Nanobody design review: MoaD family protein

The target is a MoaD family protein from a Nitrososphaerales archaeon.

Target sequence: MIKTQVRLLGDLREAMGKEKLEIELSSNLSLKELIEDKLLRYEKLEEHLIDPATKKIRTDIIILVNERSIESSIESEIVKDGDIITLAPVVAGG

Starting nanobody, numbered sequentially along the chain: QVQLVESGGGLVQPGGSLRLSCAASGSTFGTITMGWYRQAPGKQRELVAHISSDGSTNYADSVKGRFTISRDNAKNTVYLQMNSLKPEDTAVYYCNEVIVVYARGRPQAYIGSDSWGQGTQVTVSS

Predicted complex (target, then binder):
């Protein structure tokens, strides 16, 4: 069993009404699989995480694994036990 | 809701010292990078120091050797010891999370979260 946390910042936090989700996995998943299989099941998170025009994750969201932004694709990042994933919208104030 | 409360500012003469404190709410403090920013009137807010969860520190060139950042994870608190203060250090000081954006293995940008405290004023004047 793999336990991971997902931190939600900005409008993601506001939409979900919480800043943190606890996610349990039966196996190591890619970050893409974590997002698609676990996170997008939350309707409010899907509505705010996915750009409706492109059908992809918003380009203004920085994704961190622990304290470091990812430099590779979400397909190649593997989520490990104890990882903390952060979804941080970079929002200029308007 | 994350709350950040800065304190410890004041009026000091050049060459003086101040110690700023930042109390943070939330259960993730011990796992995130925290930093001190400052904003002088008419200027953009700038990062002056940050400290990772493991205690690794980084400083802007303008404060290196004079300022020391530290953290107390048991108290959810970050500190900034400011020595040898100069008039140029006059600003409102804020603490916040620091999101470090990496590219090619190097930091490229530093971004604060969208939740800011009121800050604490530091004024260095004779």
């Amino acid at each position: 069993m793999i336990k991971t946390q997902v931190r939600l910042l900005g409008d993601l936090r506001e939409a979900m009404g919480k800043e943190k989700l606890e996610i349990e996995l039966s196996s190591n998943l890619s970050l893409k699989e974590l997002i698609e299989d676990k996170l997008l099941r939350y309707e409010k998170l899907e509505e705010h995480l996915i750009d409706p025009a492109t059908k992809k994750i918003r380009t203004d969201i920085i994704i961190l694994v622990n304290e470091r932004s990812i430099e590779s694709s979400i397909e190649s990042e593997i989520v490990k036990d104890g990882d903390i994933i952060t979804l941080a919208p970079v929002v200029a104030g308007g | 809701q994350v709350q950040l409360v800065e304190s410890g500012g004041g009026l000091v003469q050049p060459g003086g010292s101040l110690r700023l404190s930042c109390a943070a709410s939330g259960s993730t403090f011990g796992t995130i990078t925290m930093g001190w920013y400052r904003q002088a009137p008419g200027k953009q807010r700038e990062l002056v120091a940050h400290i990772s969860s493991d205690g690794s520190t980084n400083y802007a060139d303008s404060v290196k050797g004079r300022f020391t950042i530290s953290r107390d994870n048991a108290k959810n608190t970050v500190y900034l010891q400011m020595n040898s203060l100069k008039p140029e250090d006059t600003a409102v000081y804020y603490c916040n999370e620091v999101i470090v954006v990496y590219a090619r293995g190097r930091p490229q940008a530093y971004i604060g979260s969208d939740s800011w405290g009121q800050g604490t004023q530091v004024t260095v004047s004779s």

All structures and effects on binding described here are computed predictions, not laboratory measurements.

The first variant applies I32L and Y102R to the starting nanobody, the initial template. I32 in CDR1 grazes target R7 and E67, while Y102 in CDR3 rests against target R68 and E71 and has a backbone hydrogen bond with S69. Predicted binding is much weaker. The variant cannot be placed reliably on the target, leaving its contacts unknown and neither edit singled out.

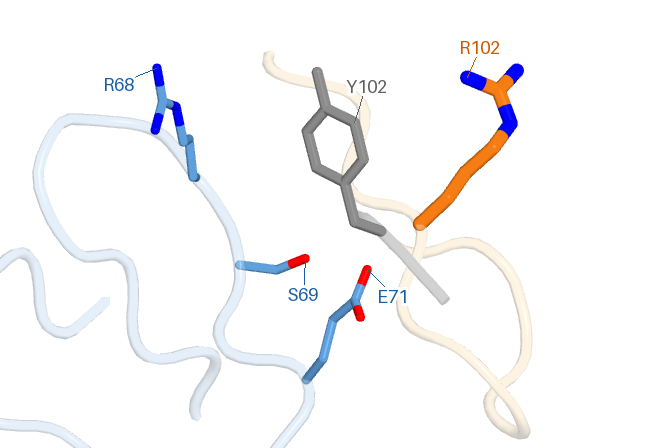
Y102R beside target R68, S69 and E71, with the old side chain gray, the new one orange and target residues blue. Throughout, dashed lines are the polar contacts of just the one model drawn; the discussion ignores those that don't recur across predictions.

Next come G26S, S52T and D114S. G26 has no lasting target contact, S52 in CDR2 brushes target E67, and D114 in CDR3 forms a salt bridge with target R13. Predicted affinity is far lower, and no dependable complex emerges. Serine cannot supply the aspartate's charge, though the other edits may also disturb their loops.

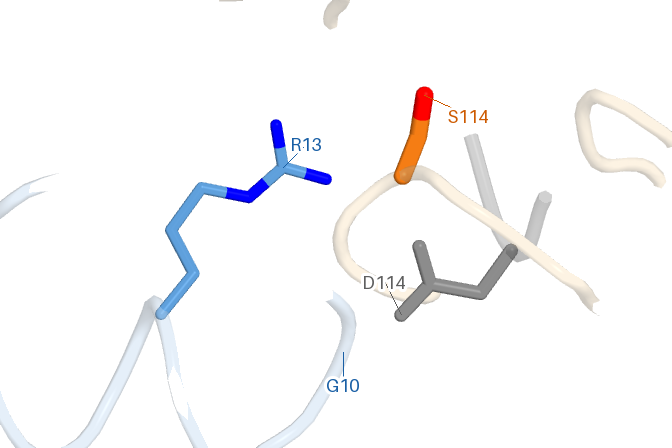
D114S near target G10 and R13.

E97S and I99T alter the start of CDR3, where E97 forms a salt bridge with target R7 and I99 lies against target L64. The pair makes predicted binding much weaker. No binding orientation is clear, plausibly because a complementary charge and hydrophobic bulk are removed together.

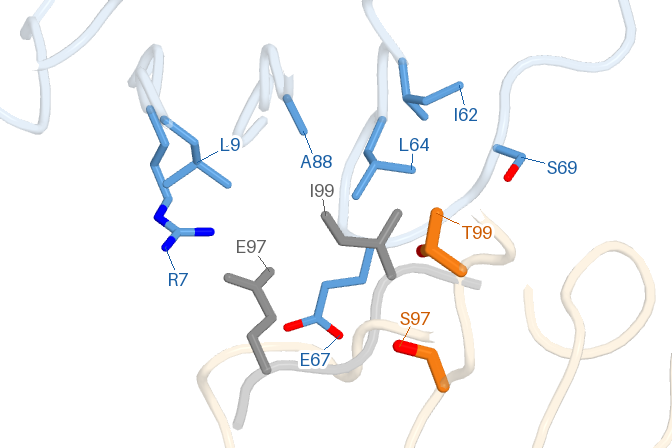
E97S and I99T with target residues including R7, I62 and L64.

S53T is paired with Y102N. S53 in CDR2 holds target E67 through backbone and side-chain hydrogen bonds, and Y102 lies along target R68, S69 and E71. The result is far lower predicted affinity, without a trustworthy placement. Threonine's extra methyl may crowd a close polar contact, or asparagine may cover too little of the surface under the tyrosine ring.

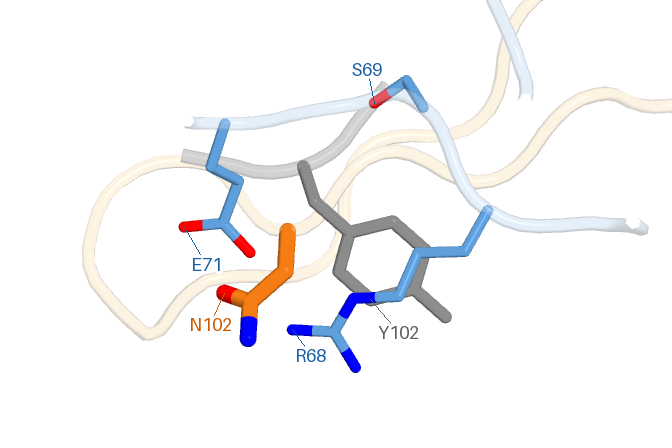
Y102N overlaid on the template's pose, near target R68, S69 and E71.

I99F, I111S and S115W all fall in CDR3. I99 contacts target L64, while I111 and S115 only skim target I62 and R13, respectively. Predicted binding is much weaker, and the interface is unresolved. The new aromatic rings may be too bulky, although neither is tested alone.

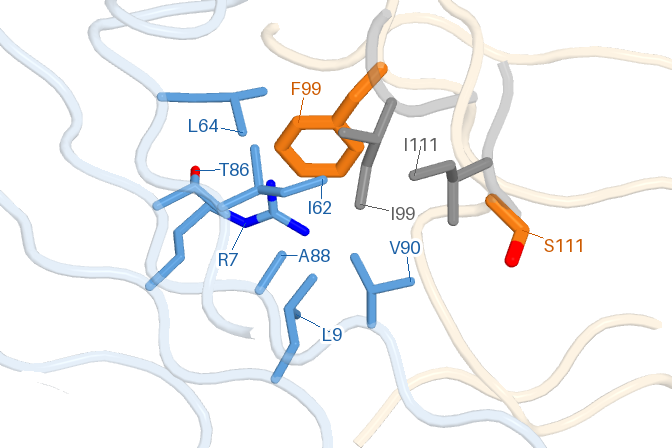
I99F and I111S overlaid on the template's pose, near target I62, L64 and A88.

Another CDR3 variant combines V101G, Y102R and I111A. V101 lightly touches target I62 and S69, Y102 sits against target R68 and E71 with its backbone bond to S69, and I111 grazes target I62. Predicted binding is stronger, and this variant becomes the template. The nanobody shifts: R102 forms a salt bridge with target E71, I99 gains contact with target I62 and A88, and Y110 settles onto I62. G101 touches the target only lightly, A111 has no steady contact, and binder R104 and G105 lose their backbone bonds to E71. Smaller side chains may let the loop reseat on the hydrophobic patch. Y102R also appears in the first variant, so the arginine does not guarantee a gain.

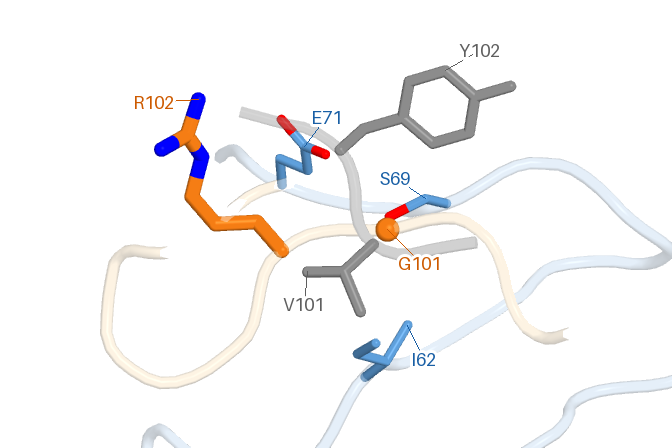
Y102R and V101G near target I62, S69 and E71, with the old binder overlaid on the new pose.

R102N and G112M replace the arginine paired with target E71 and a glycine that grazes target L9. Predicted affinity is much lower. N102 hydrogen bonds with target S69 and E71, and M112 reaches target V91, but the nanobody moves. Despite other new contacts, T31 leaves target I84, Y110 leaves target I62, and S53 loses its backbone bond to target E67. These losses probably outweigh the additions.

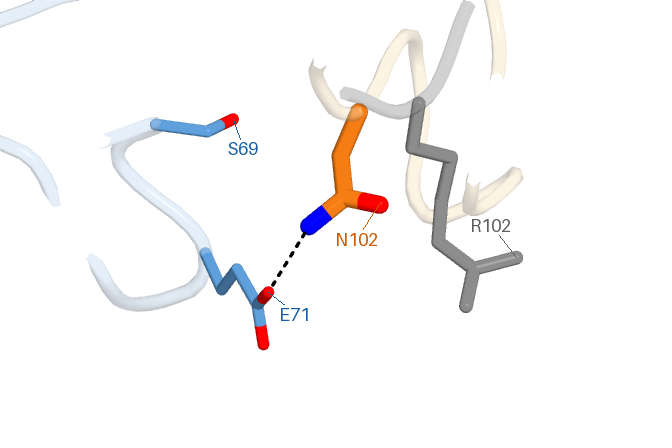
R102N beside target S69 and E71.

The next edits are S53Y, I99F and A103H. S53 hydrogen bonds with target E67, I99 nestles among target I62, L64 and A88, and A103 meets target D60, I62 and V90. This combination has far weaker predicted binding and no reliable bound arrangement. Each edit puts a ring where a smaller residue already fits, so crowding is a reasonable inference.

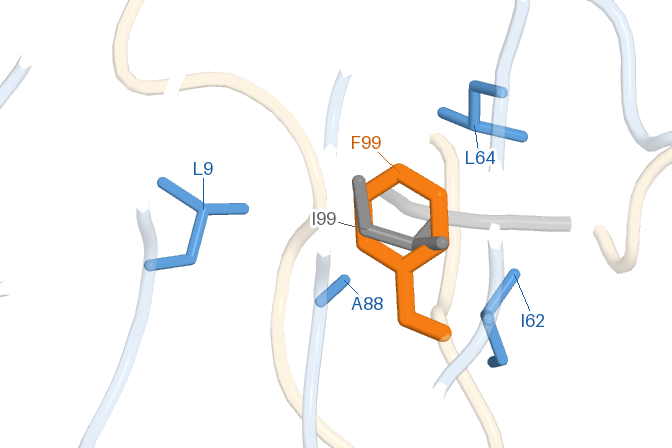
I99F among target L9, I62, L64 and A88.

I99T, G101N and R104S follow. I99 occupies the same hydrophobic patch, and G101 skims target I62, S69 and E71. R104 lies against target D60, forms a salt bridge with it, and bonds backbone to backbone with target T59. Predicted affinity is far lower, with the placement uncertain. Likely costs include the lost charge at 104 and a more polar residue at 99.

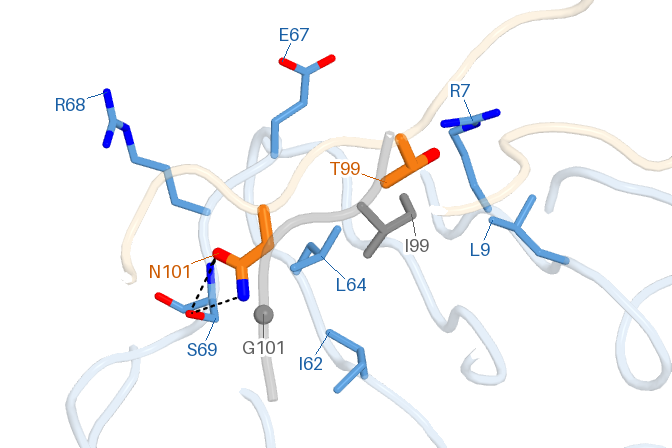
I99T and G101N near target I62, L64 and S69.

D54G, I99L and P107A change two residues without steady target contacts, plus the isoleucine against target I62, L64 and A88. Predicted affinity is higher, and all three edits enter the template. L99 rests on I62, while G54 and A107 stay off the target. The contacts do not explain the gain, which could come from leucine's shape or from altered loop flexibility.

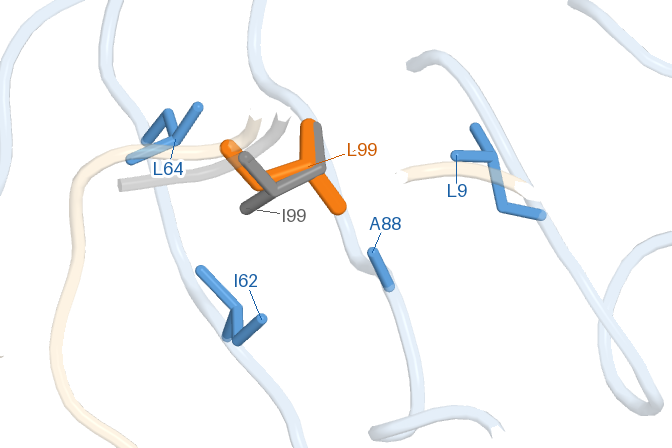
I99L among target L9, I62, L64 and A88.

T28R, S53T and G112K span all three CDRs. T28 brushes target R7 and K20, S53 bonds to target E67, and G112 grazes target L9. Predicted binding is much weaker, and no convincing complex forms. Added positive charge near R7 and K20 may be repelled, and S53T again risks disturbing the bonds to E67.

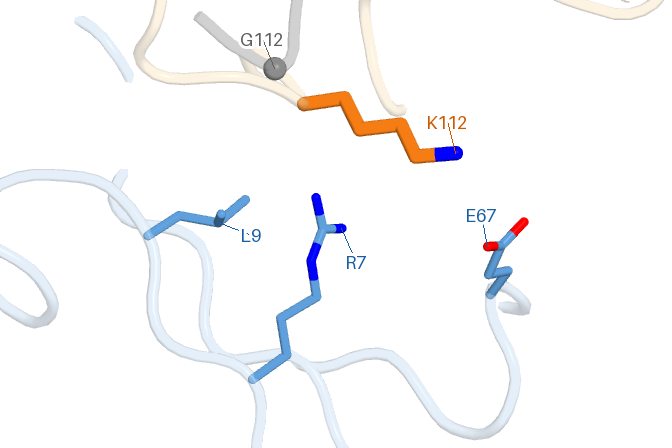
G112K with target R7, L9 and E67.

I32W comes with Y110H. I32 has only glancing contact with target R7 and E67, whereas Y110 covers target I62 and V90. The variant has much lower predicted affinity. W32 remains peripheral, H110 keeps V90 but loses I62, and T31 leaves target I84. Binder Q108 now meets I62 and D114 pairs with target R13, but these apparently cannot offset the smaller ring at 110 or the extra bulk in CDR1.

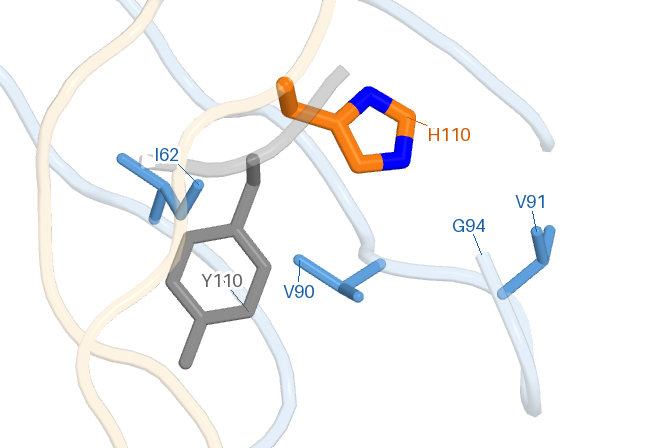
Y110H near target I62, V90, V91 and G94.

In the variant with T31A, V100I and Y110K, the original T31 rests on target I84, V100 skims target L64, E67 and S69, and Y110 covers target I62 and V90. Predicted binding is weaker. A31 merely brushes E67, I100 keeps the same light contacts, and K110 lies against target A88. L99 loses I62, although Q108 reaches it, R102 bonds to target S69 and D114 pairs with target R13. Poorer hydrophobic coverage is a plausible cause.

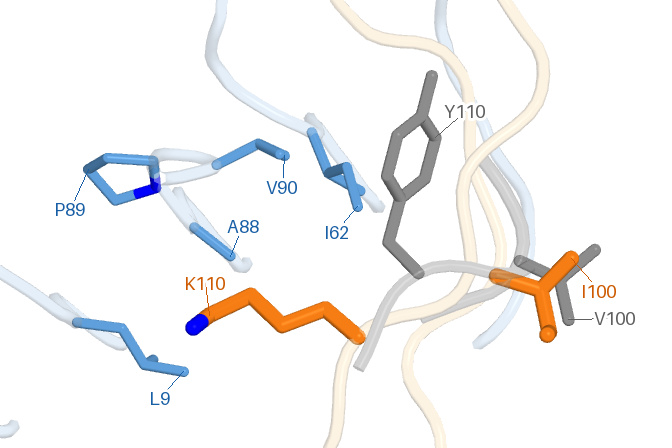
Y110K and V100I with target residues including I62, A88 and V90.

L99I and R102P replace the leucine on target I62 and an arginine that, in this template, only grazes target I61, I62 and S69. Predicted affinity comes out far lower. I99 contacts target I62, L64 and A88 and P102 meets target E71, but the pose shifts: A103 and R104 no longer lie against target D60, and R104 loses its backbone bond with target T59. Since earlier templates accommodate isoleucine, proline's constraint on the loop is the likelier cause.

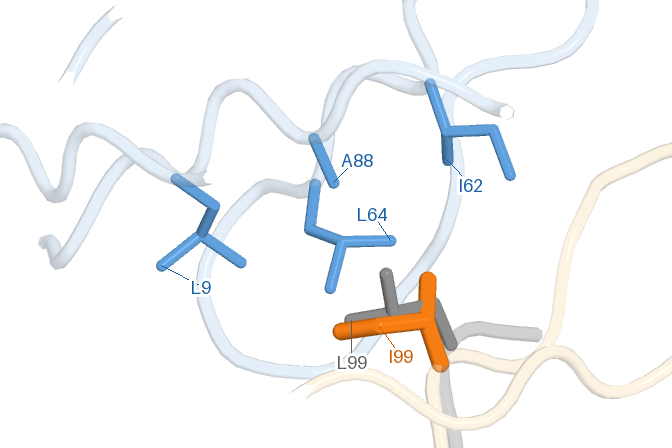
L99I among target L9, I62, L64 and A88.

A107P and A109P change CDR3 alanines that have no steady contact with the target. Predicted binding is stronger, and the template takes both edits, restoring the original proline at 107. Neither proline gains a steady contact. They may stiffen the loop in a shape suited to binding, though their separate contributions are unknown.

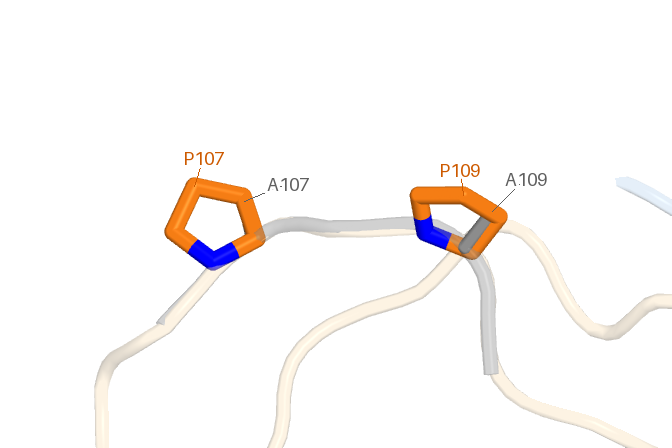
A107P and A109P, with no target residue close enough to be drawn.

G101I and G112P replace glycines that lightly touch the target, G101 at I62, L64 and S69 and G112 at L9 and V91. Together they give much weaker predicted binding and no settled orientation. Isoleucine may lack room, and proline may forbid a backbone shape that glycine allows.

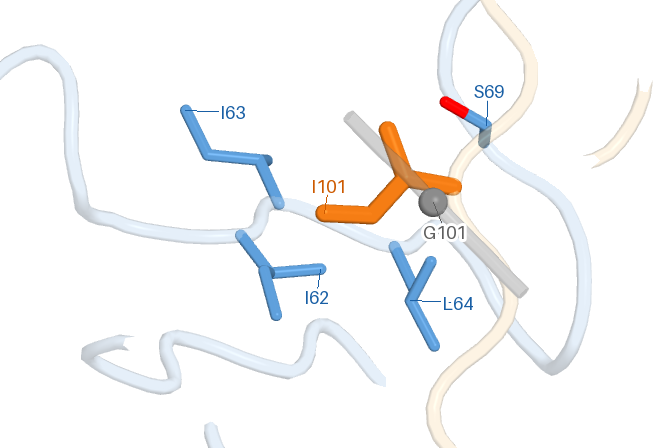
G101I overlaid on the template's pose, near target I62, I63, L64 and S69.

T31Y and E97Q alter the threonine against target I84 and the glutamate paired with target R7. Predicted affinity is much lower. Y31 only brushes target E67, Q97 only grazes target L9, and framework Q1 loses its backbone bond to target E19. Glutamine keeps glutamate's size without its charge, suggesting that the salt bridge matters, but the lost I84 contact may contribute too.

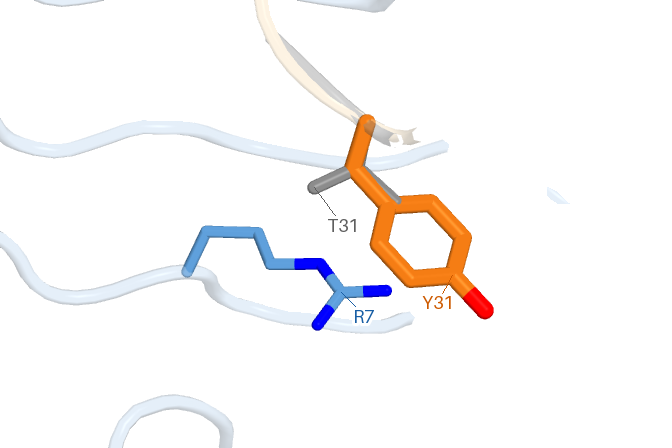
T31Y near target R7, with the old binder overlaid on the new pose.

L99M, V100L and R104I return to CDR3. L99 lies against target I62 and L64, V100 skims target L64, E67 and S69, and R104 engages target T59 and D60. Predicted binding is far weaker, and the new contacts cannot be assigned. Isoleucine cannot form the salt bridge with D60, and the longer side chains at 99 and 100 may fit poorly.

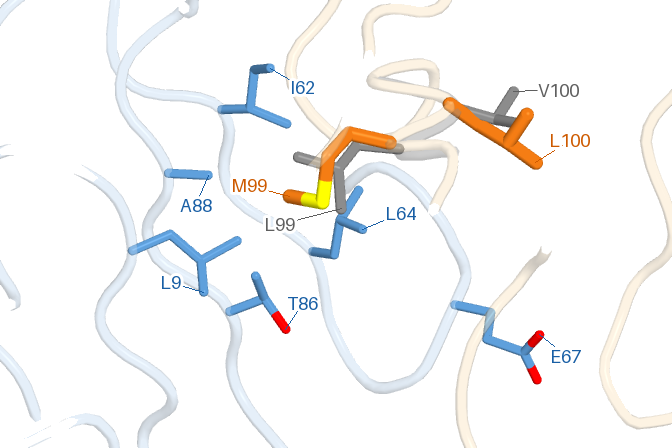
L99M and V100L overlaid on the template's pose, near target I62, L64 and E67.

The best design is the template carrying D54G, I99L, V101G, Y102R, A109P and I111A relative to the start. Its predicted binding is much stronger than the starting nanobody's, and its interface is modelled with confidence.

Final sequence: QVQLVESGGGLVQPGGSLRLSCAASGSTFGTITMGWYRQAPGKQRELVAHISSGGSTNYADSVKGRFTISRDNAKNTVYLQMNSLKPEDTAVYYCNEVLVGRARGRPQPYAGSDSWGQGTQVTVSS

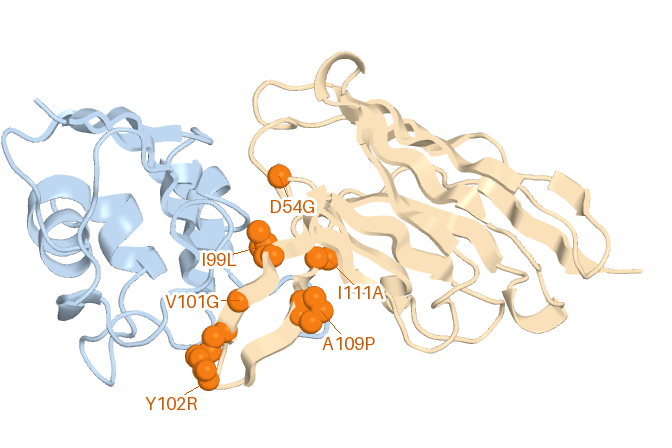
The whole final complex, with the target pale blue, the binder pale orange and side chains that differ from the start as orange spheres.

The predictions favor a binder that covers the target's hydrophobic strand residues and matches the charges around them. At the center, they favor a branched aliphatic residue at binder position 99, here leucine against target I62 and L64, and tyrosine at 110 over target I62 and V90. Around these, acidic E97 pairs with target R7, and basic R104 pairs with target D60 while its backbone bonds to T59. Small hydroxyl side chains suit CDR1 and CDR2: T33 and S53 bond to target E67, S27 bonds to target K20, and T31 rests on target I84. Binder Q1, A103 and D114 complete the interface at target E19, D60 and V91, respectively.

Loop shape appears to matter as well. The favored CDR3 has glycine at 101 and 112, arginine at 102, alanine at 111, and prolines at 107 and 109, away from the target. The predictions disfavor variants that enlarge 53, 101 or 112, put phenylalanine or threonine at 99, place proline at 102, replace T31 or Y110, or remove the charge at 97, 104 or 114. Every variant combines edits, so each preference for a single position remains an inference.